Interviewer: The target is a bacterial HNH endonuclease, or possibly one domain of it, and the design is a 63-residue minibinder.

Target sequence: MRGFTAQTIPQRTDIDIPIRYNDERNKKYLYGEQGGFCNGCEEHFKPRYFEVDHIIPKSKGGTDHISNLQLLCGPCNKLKGTKTQEELLVLLTDKGWLKRKKAA

Starting binder: MKLSSKEHFELYKEWFKEMLKIRKSGGGMSEKEYENIELYYEYLKKKYPNNKKMQKVLDEYEQ

Computed backbone of the complex, before any changes:
């Protein structure tokens, strides 16, 4: 629940904005776009295994807009935490969990 | 970026071990993380049914 009573949302002039970043509509959309694959490890899962993640974390200036959202499985979401996607990939490579055959 | 079978195994095994460690300590776990332990337990058990290292980790959950 947000910190206000209903009085702070008396006028709904932009119905497309108020959904929460982790709304099921966003999860359904992202699941279809990602083909059911995790954007971290690329393993396939049923929808309930995924969590909505901010590609650029809110703490680093990311937004709730759908273009900044992705689905990650539990392990990848936990590993990423408040990291950027690039930081996650570096971490996976440093741990030897991601094979980067060559740097571009 | 698809993980190899070995990379997937290591990521999920280490994650599961961490979740069990946090659960045992009694703190720092969200409701979704509690749910994930159950979901991923069944997933890993099915995916790695004959892997001794994975089964050792999963057996700790069953205790």
């Amino acid at each position: 629940m947000r910190g206000f009573t209903a009085q702070t949302i008396p006028q709904r002039t932009d119905i497309d904005i108020p959904i929460r970043y982790n709304d099921e509509r966003n999860k359904k959309y992202l699941y279809g776009e990602q083909g059911g694959f995790c954007n971290g490890c690329e393993e396939h899962f049923k929808p309930r295994y995924f969590e909505v993640d901010h590609i650029i974390p809110k703490s680093k200036g990311g937004t709730d807009h759908i273009s900044n959202l992705q689905l990650l499985c539990g392990p990848c979401n936990k590993l990423k935490g408040t990291k950027t996607q690039e930081e996650l990939l570096v971490l996976l490579t440093d741990k030897g969990w991601l094979k980067r055959k060559k740097a571009a | 970026m698809k993980l190899s079978s070995k990379e997937h195994f290591e990521l999920y095994k280490e994650w599961f071990k961490e979740m069990l460690k946090i659960r045992k300590s009694g703190g720092g776990m969200s409701e979704k993380e509690y749910e994930n332990i159950e979901l991923y337990y069944e997933y890993l058990k099915k995916k790695y049914p004959n892997n001794k290292k994975m089964q050792k980790v999963l057996d700790e959950y069953e205790q």

What does the site look like?

Designer: On the target, a loop spanning G40 to F45 lies beside R48 to E51, C73 to L79, and a stretch including L89, W97, L98 and K99. The binder meets it with an N-terminal tail and two helices. All structures and binding outcomes here are computed, not measured. Each variant is compared with the baseline, the best design so far.

Interviewer: The binder's E14, in helix 1, rests against the target's W97. Assume E14Y is introduced. Is binding predicted to drop?

Designer: Yes, it's predicted to drop. Tyrosine still touches W97, but the binder's E7 loses its packing on the target's L98 and its hydrogen bond to K99. The added ring may unsettle nearby contacts.

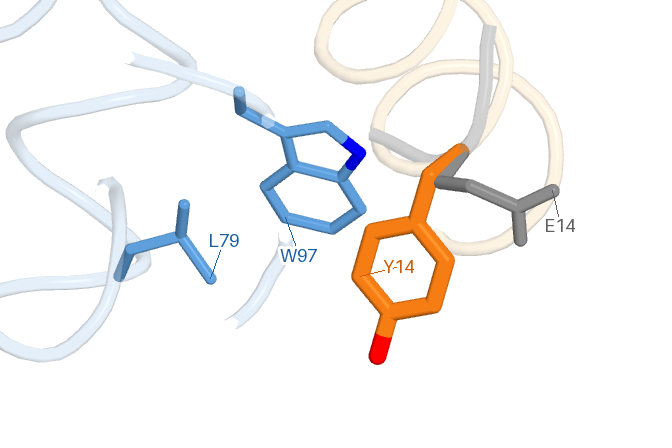
E14Y near the target's L79 and W97, with the old side chain gray, the new one orange and target residues blue. In every panel, a dashed line is a polar contact in that particular model; the description keeps to bonds found in a majority of the models.

Interviewer: The binder's Y12 packs against the target's C41, F45, C73 and P75. Does Y12W hurt predicted binding?

Designer: Yes, badly, and the model no longer places the binder reliably. Tryptophan is also aromatic, but is probably too bulky for a space that fits tyrosine.

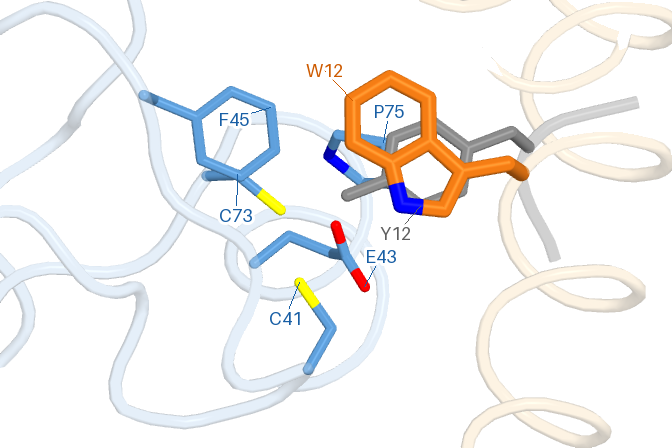
Y12W with the target's C41, E43, F45, C73 and P75.

Interviewer: The binder's E7 touches the target's W97 and L98 and hydrogen-bonds to the backbone of L98 and K99. Its E33 forms a salt bridge with the target's K78. Would E7K with E33H bind any differently?

Designer: Yes, far more weakly in the prediction. K7 lies against the target's G96 and W97 without those hydrogen bonds, and H33 has no lasting contact. The lost bridge or a positive charge near the target's lysines could be responsible; I can't separate them.

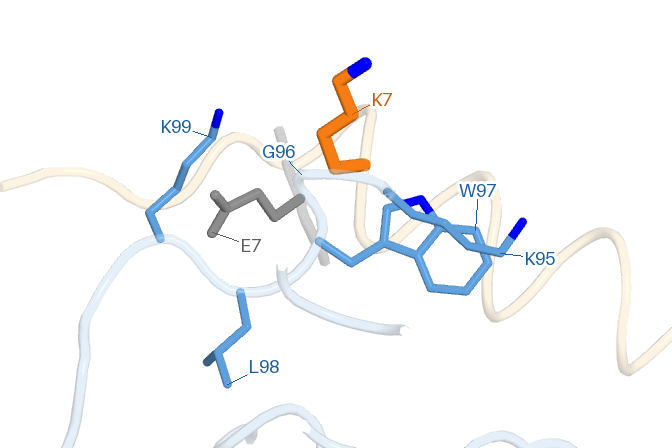
E7K beside the target's K95 through K99.

Interviewer: In helix 2, the binder's K47 forms a salt bridge with the target's E43. If I'm considering ordering K47F, should I expect better or worse binding?

Designer: Worse; predicted binding drops. Phenylalanine finds no stable partner, and the binder's K32 loses its hydrogen bond to the target's R48. The charge pairing with E43 seems useful, and a neutral ring cannot supply it.

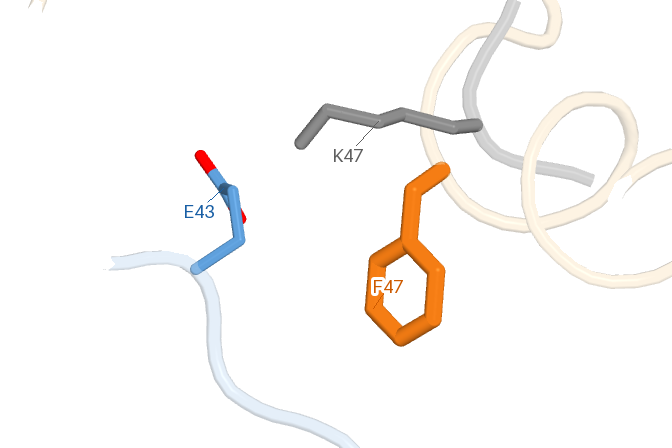
K47F and the target's E43.

Interviewer: The binder's Y40 packs on the target's F45, Y49, G74 and P75 and hydrogen-bonds to the backbone of Y49 and G74. Assume Y40E is introduced with E33L, at the residue that pairs with K78. Is binding predicted to fall?

Designer: Yes, steeply, with no dependable binding arrangement left. Putting a charge on a largely nonpolar patch is a plausible cause, but the salt-bridging glutamate goes at the same time.

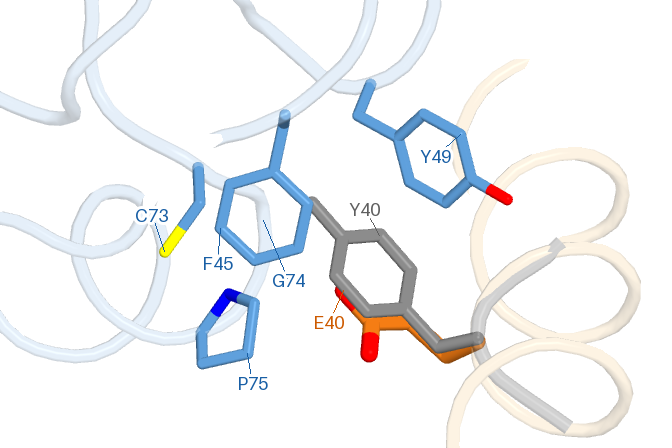
Y40E, with the variant laid onto the earlier design's pose, near the target's F45, Y49, G74 and P75.

Interviewer: In the binder's tail, L3 touches the target's C41 and L98. Does L3I hurt?

Designer: No, predicted binding is essentially unchanged, and the baseline stays. Isoleucine makes no consistent contact, while the binder's H8 gains hydrogen bonds to the target's C41 backbone and E43. Either these compensate, or the leucine contributes little.

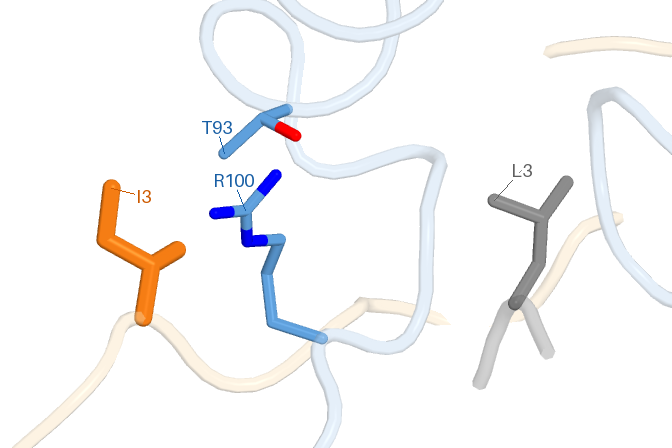
L3I, with the old binder laid onto the new pose, near the target's T93 and R100.

Interviewer: The binder's W15 lies over the target's G74, P75 and K78. Would W15A bind any differently from the baseline?

Designer: Yes, it's predicted to bind much more weakly, and its placement becomes uncertain. Glycine and proline offer a surface that a broad ring can cover, and alanine's methyl group presumably leaves it bare.

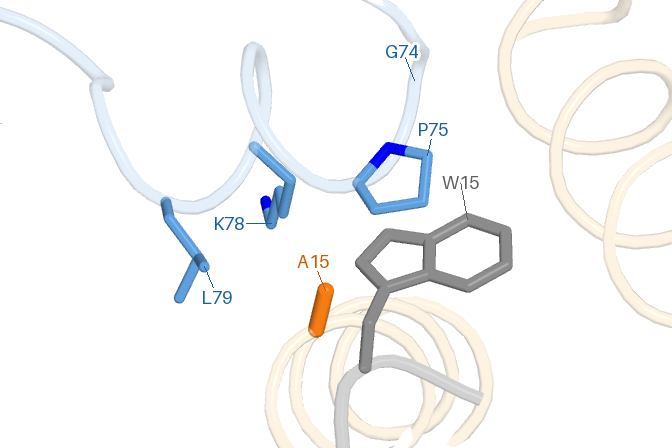
W15A with the target's G74, P75, K78 and L79.

Interviewer: The binder's Y12 and Y40 both touch the target's F45 and P75. Suppose I order Y12K with Y40E. Is the prediction better or worse?

Designer: Far worse, and no convincing complex emerges. Both rings give way to charged groups, which are costly to bury. That probably spoils the nonpolar packing, though I can't divide the blame.

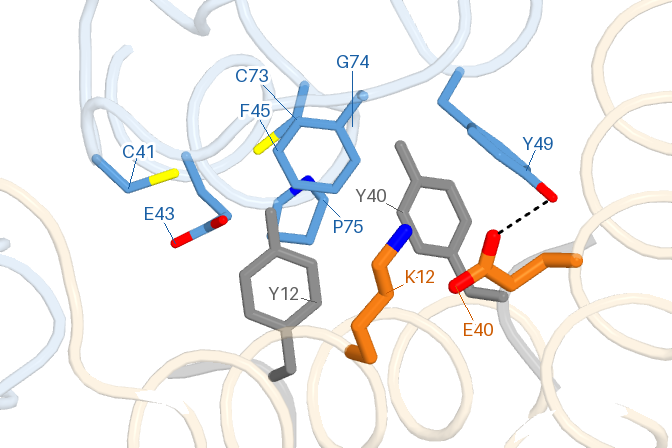
Y12K and Y40E with the target's C41, F45, Y49, G74 and P75.

Interviewer: The binder's E10 touches the target's W97, and Y12 sits among C41, F45, C73 and P75. Assume E10A and Y12R go in together. Is binding predicted to drop?

Designer: Yes, sharply. A10 still touches W97. R12 forms a salt bridge with the target's E43 but gives up the tyrosine's packing. I suspect that exchange, since every variant replacing Y12 so far fares poorly, but E10A may contribute.

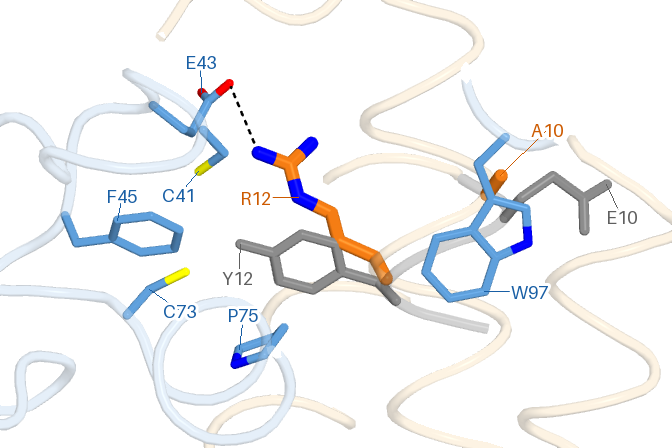
E10A and Y12R with the target's C41, E43, F45, P75 and W97.

Interviewer: The binder's L11 packs against the target's P75 and W97. Does L11A hurt predicted binding?

Designer: Yes, severely, and the model can't settle on a bound position. Leucine appears to fill the hydrophobic space between those rings, where alanine would leave a gap.

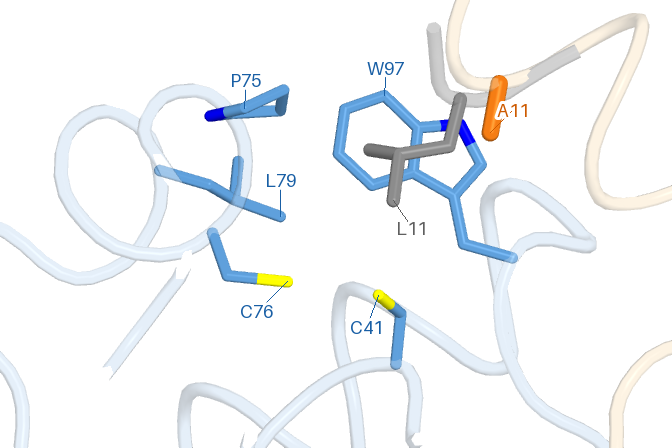
L11A among the target's C41, P75, C76, L79 and W97.

Interviewer: The binder's K2 touches the target's E42 and hydrogen-bonds to it through the backbone, while M19 touches the target's K78. Would K2T with M19N bind any differently?

Designer: Yes, more weakly, by prediction. Neither replacement keeps a regular contact, and the binder's L3 slips off the target's C41. Shorter polar side chains may lack the reach, but either substitution could be responsible.

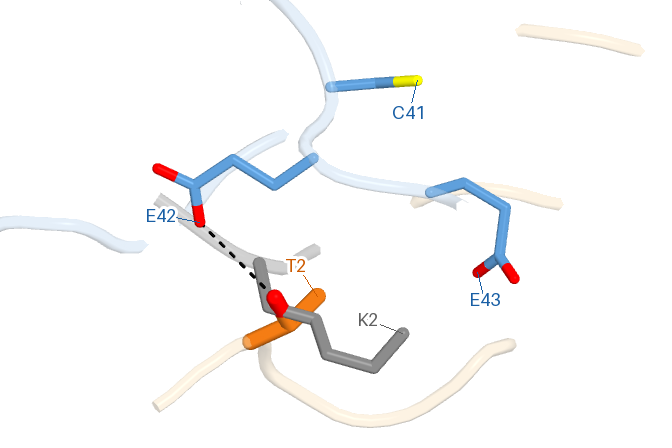
K2T beside the target's C41, E42 and E43.

Interviewer: Back to the binder's Y40, with its packing and its hydrogen bonds to the target's Y49 and G74. Would an order of Y40S alone be expected to bind better or worse?

Designer: Much worse, with no trustworthy docking predicted. This isolates position 40. Serine keeps a hydroxyl, but likely needs the ring both to cover the surface and to carry that hydroxyl to the target's backbone.

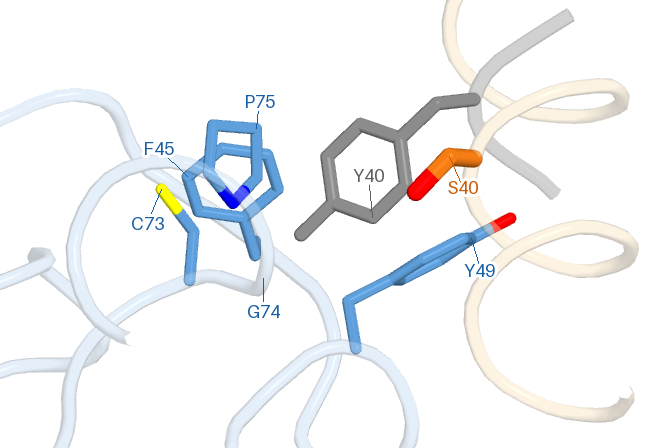
Y40S with the target's F45, Y49, C73, G74 and P75.

Interviewer: The binder's H8 touches the target's E43, and L39 packs against the target's R48 and Y49. Assume H8I and L39I are introduced. Is binding predicted to drop?

Designer: No, it's predicted to rise, and this pair becomes the baseline. Each isoleucine keeps its predecessor's partners. The binder even loses K2's hydrogen bond to E42, M19's contact with K78 and Y43's hydrogen bond to E43, so the contacts don't explain the gain. A snugger fit is possible, but neither substitution can take the credit alone.

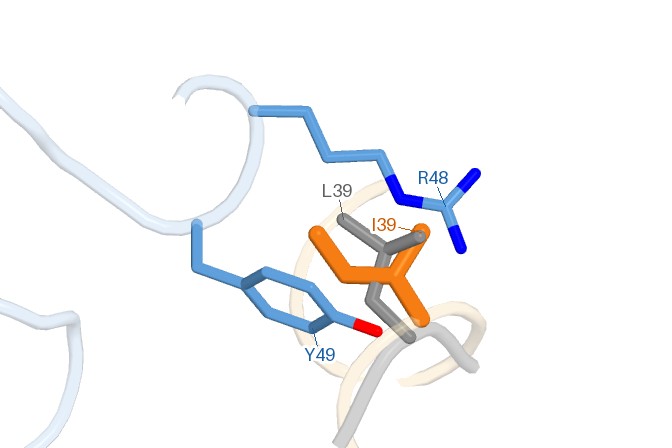
L39I against the target's R48 and Y49.

Interviewer: The binder's I22 only grazes the target's K78. Its K32 touches the target's E51 and hydrogen-bonds to the R48 backbone. Does I22V with K32E hurt?

Designer: Yes, it hurts predicted binding. Neither new residue stays in contact. Glutamate can't donate lysine's hydrogen bond and may be repelled by E51, making K32E the likelier cause, though I22V could matter too.

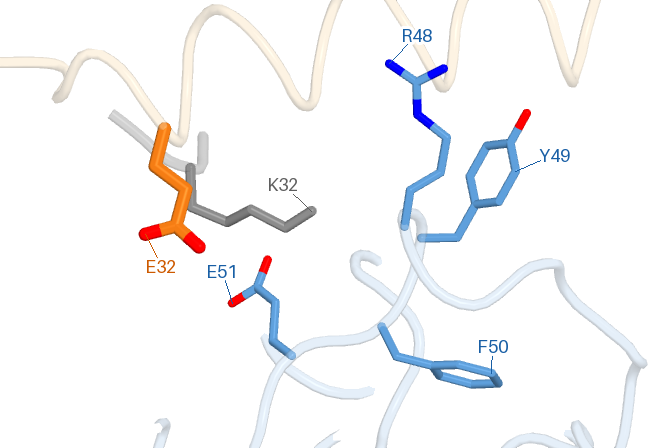
K32E near the target's R48, Y49, F50 and E51.

Interviewer: In this baseline, the binder's E7 just brushes the target's G96 and K99. Would E7A bind any differently?

Designer: Yes, more strongly in the prediction, so E7A joins the baseline. Alanine packs on the target's W97. The binder's M1 gains contact with the target's L98, and K2 lies against K99 with a backbone-to-backbone hydrogen bond. A small side chain probably lets the tail settle closer, which would also fit the poor result of the variant carrying lysine here.

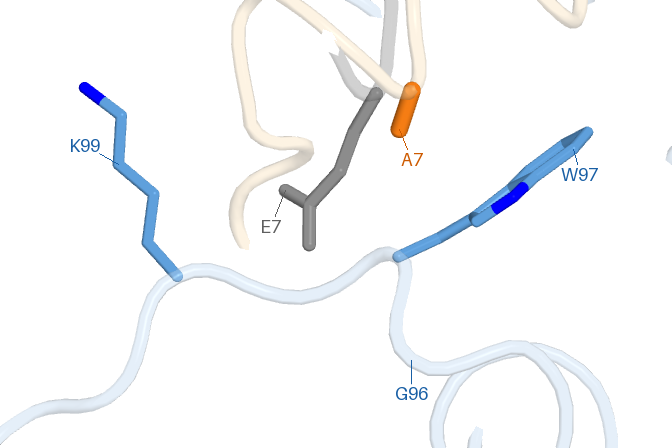
E7A with the target's G96, W97 and K99.

Interviewer: The binder's W15 still covers the target's G74, P75 and K78. If I order W15Y, is it predicted to bind better or worse?

Designer: Neither, it's about the same, and the baseline keeps tryptophan. Tyrosine covers the same residues, while the binder's E18 gains contact with K78 and Y40 with G74. Set beside W15A, this suggests the position needs a broad side chain, and either ring serves.

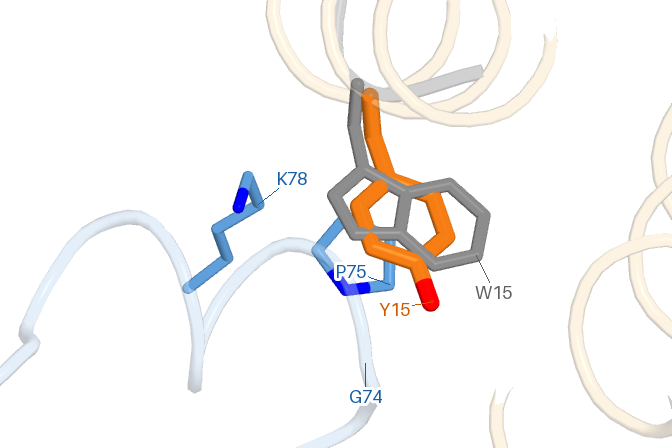
W15Y over the target's G74, P75 and K78.

Interviewer: The binder's I39 packs on the target's R48 and Y49, with a backbone hydrogen bond to Y49. Assume I39E is introduced. Is binding predicted to drop?

Designer: Yes, by a lot. Glutamate keeps the packing, forms a salt bridge with R48 and hydrogen-bonds to Y49. However, the binder's K32 loses its hydrogen bond to R48, and N36 loses its bond to the target's E51. Those losses, plus the cost of pulling a charge out of water, may outweigh the new bridge.

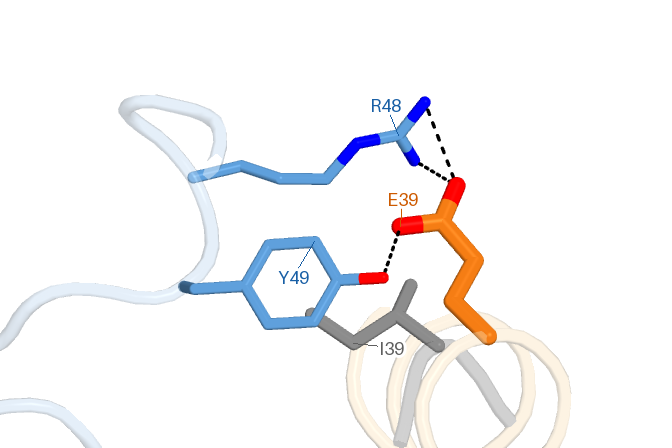
I39E with the target's R48 and Y49.

Interviewer: The binder's I8 now packs against the target's C41. Does I8R hurt?

Designer: Yes, predicted binding weakens. Arginine keeps that contact and adds a salt bridge with the target's E43, but the backbone hydrogen bond between the binder's S4 and the target's W97 disappears. The long side chain may disturb how the tail sits.

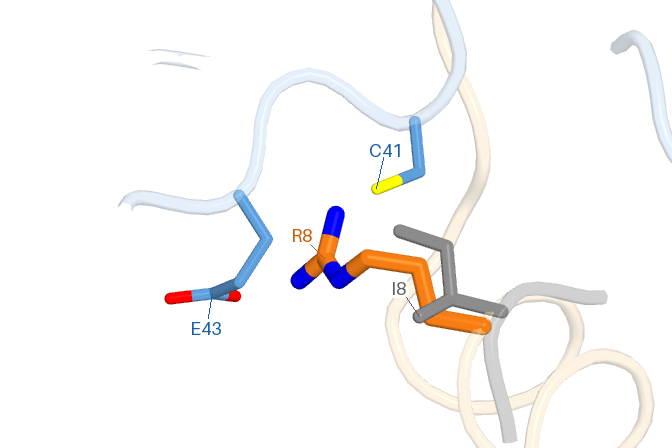
I8R beside the target's C41 and E43.

Interviewer: Would I8M, at that same contact with the target's C41, bind any differently from the baseline?

Designer: Yes, it's predicted to bind more weakly. Methionine touches both C41 and E43, so lost contacts don't account for it. As arginine also falls short, I infer that a compact, branched side chain suits this spot better than a long, flexible one.

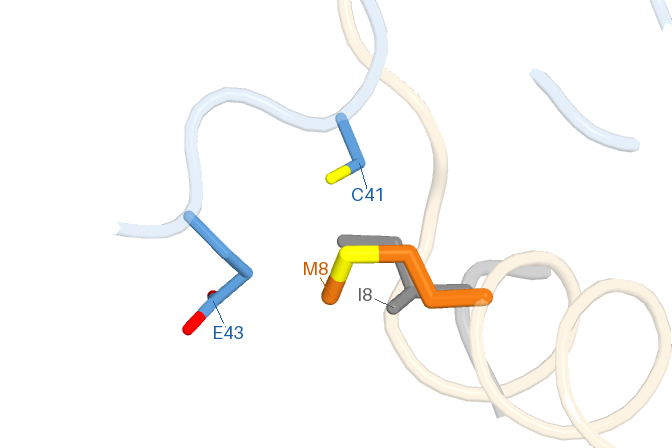
I8M beside the target's C41 and E43.

Interviewer: Which design comes out best overall?

Designer: The one carrying E7A, H8I and L39I. It's predicted to bind far better than the starting binder, with a confidently modeled interface.

Final binder: MKLSSKAIFELYKEWFKEMLKIRKSGGGMSEKEYENIEIYYEYLKKKYPNNKKMQKVLDEYEQ

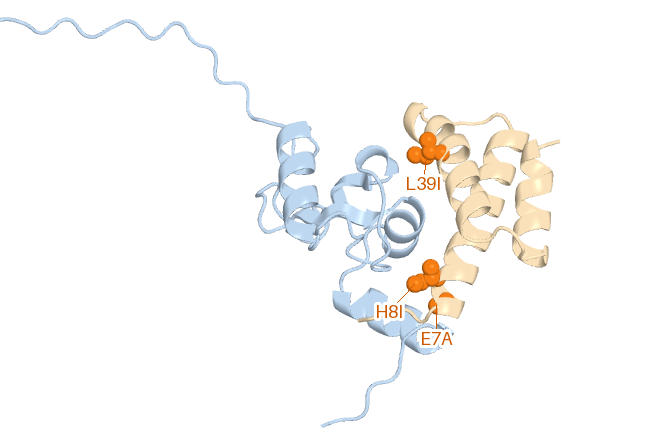
The whole final complex, with the target pale blue, the binder pale orange and side chains that differ from the start as orange spheres.

Interviewer: So what does this target want from a binder?

Designer: The predictions favor a nonpolar core around the target's P75, carried by the binder's L11, Y12, W15 and Y40. That means leucine reaching toward the target's W97, tyrosine at 12 against C41, tryptophan or tyrosine at 15, and tyrosine at 40 to combine packing with hydrogen bonds to the target's backbone.

Around that core, they favor a small residue at binder position 7 and isoleucine at 8 and 39. They also favor keeping K47 opposite the target's E43 and, less certainly, K32 and N36 near the target's E51.

They argue against shrinking the core residues to alanine or serine, enlarging position 12, putting tyrosine at 14 or lengthening position 8. They also discourage trading a well-fitted nonpolar side chain for a charge: variants with new salt bridges at 8, 12 and 39 are all predicted to bind more weakly.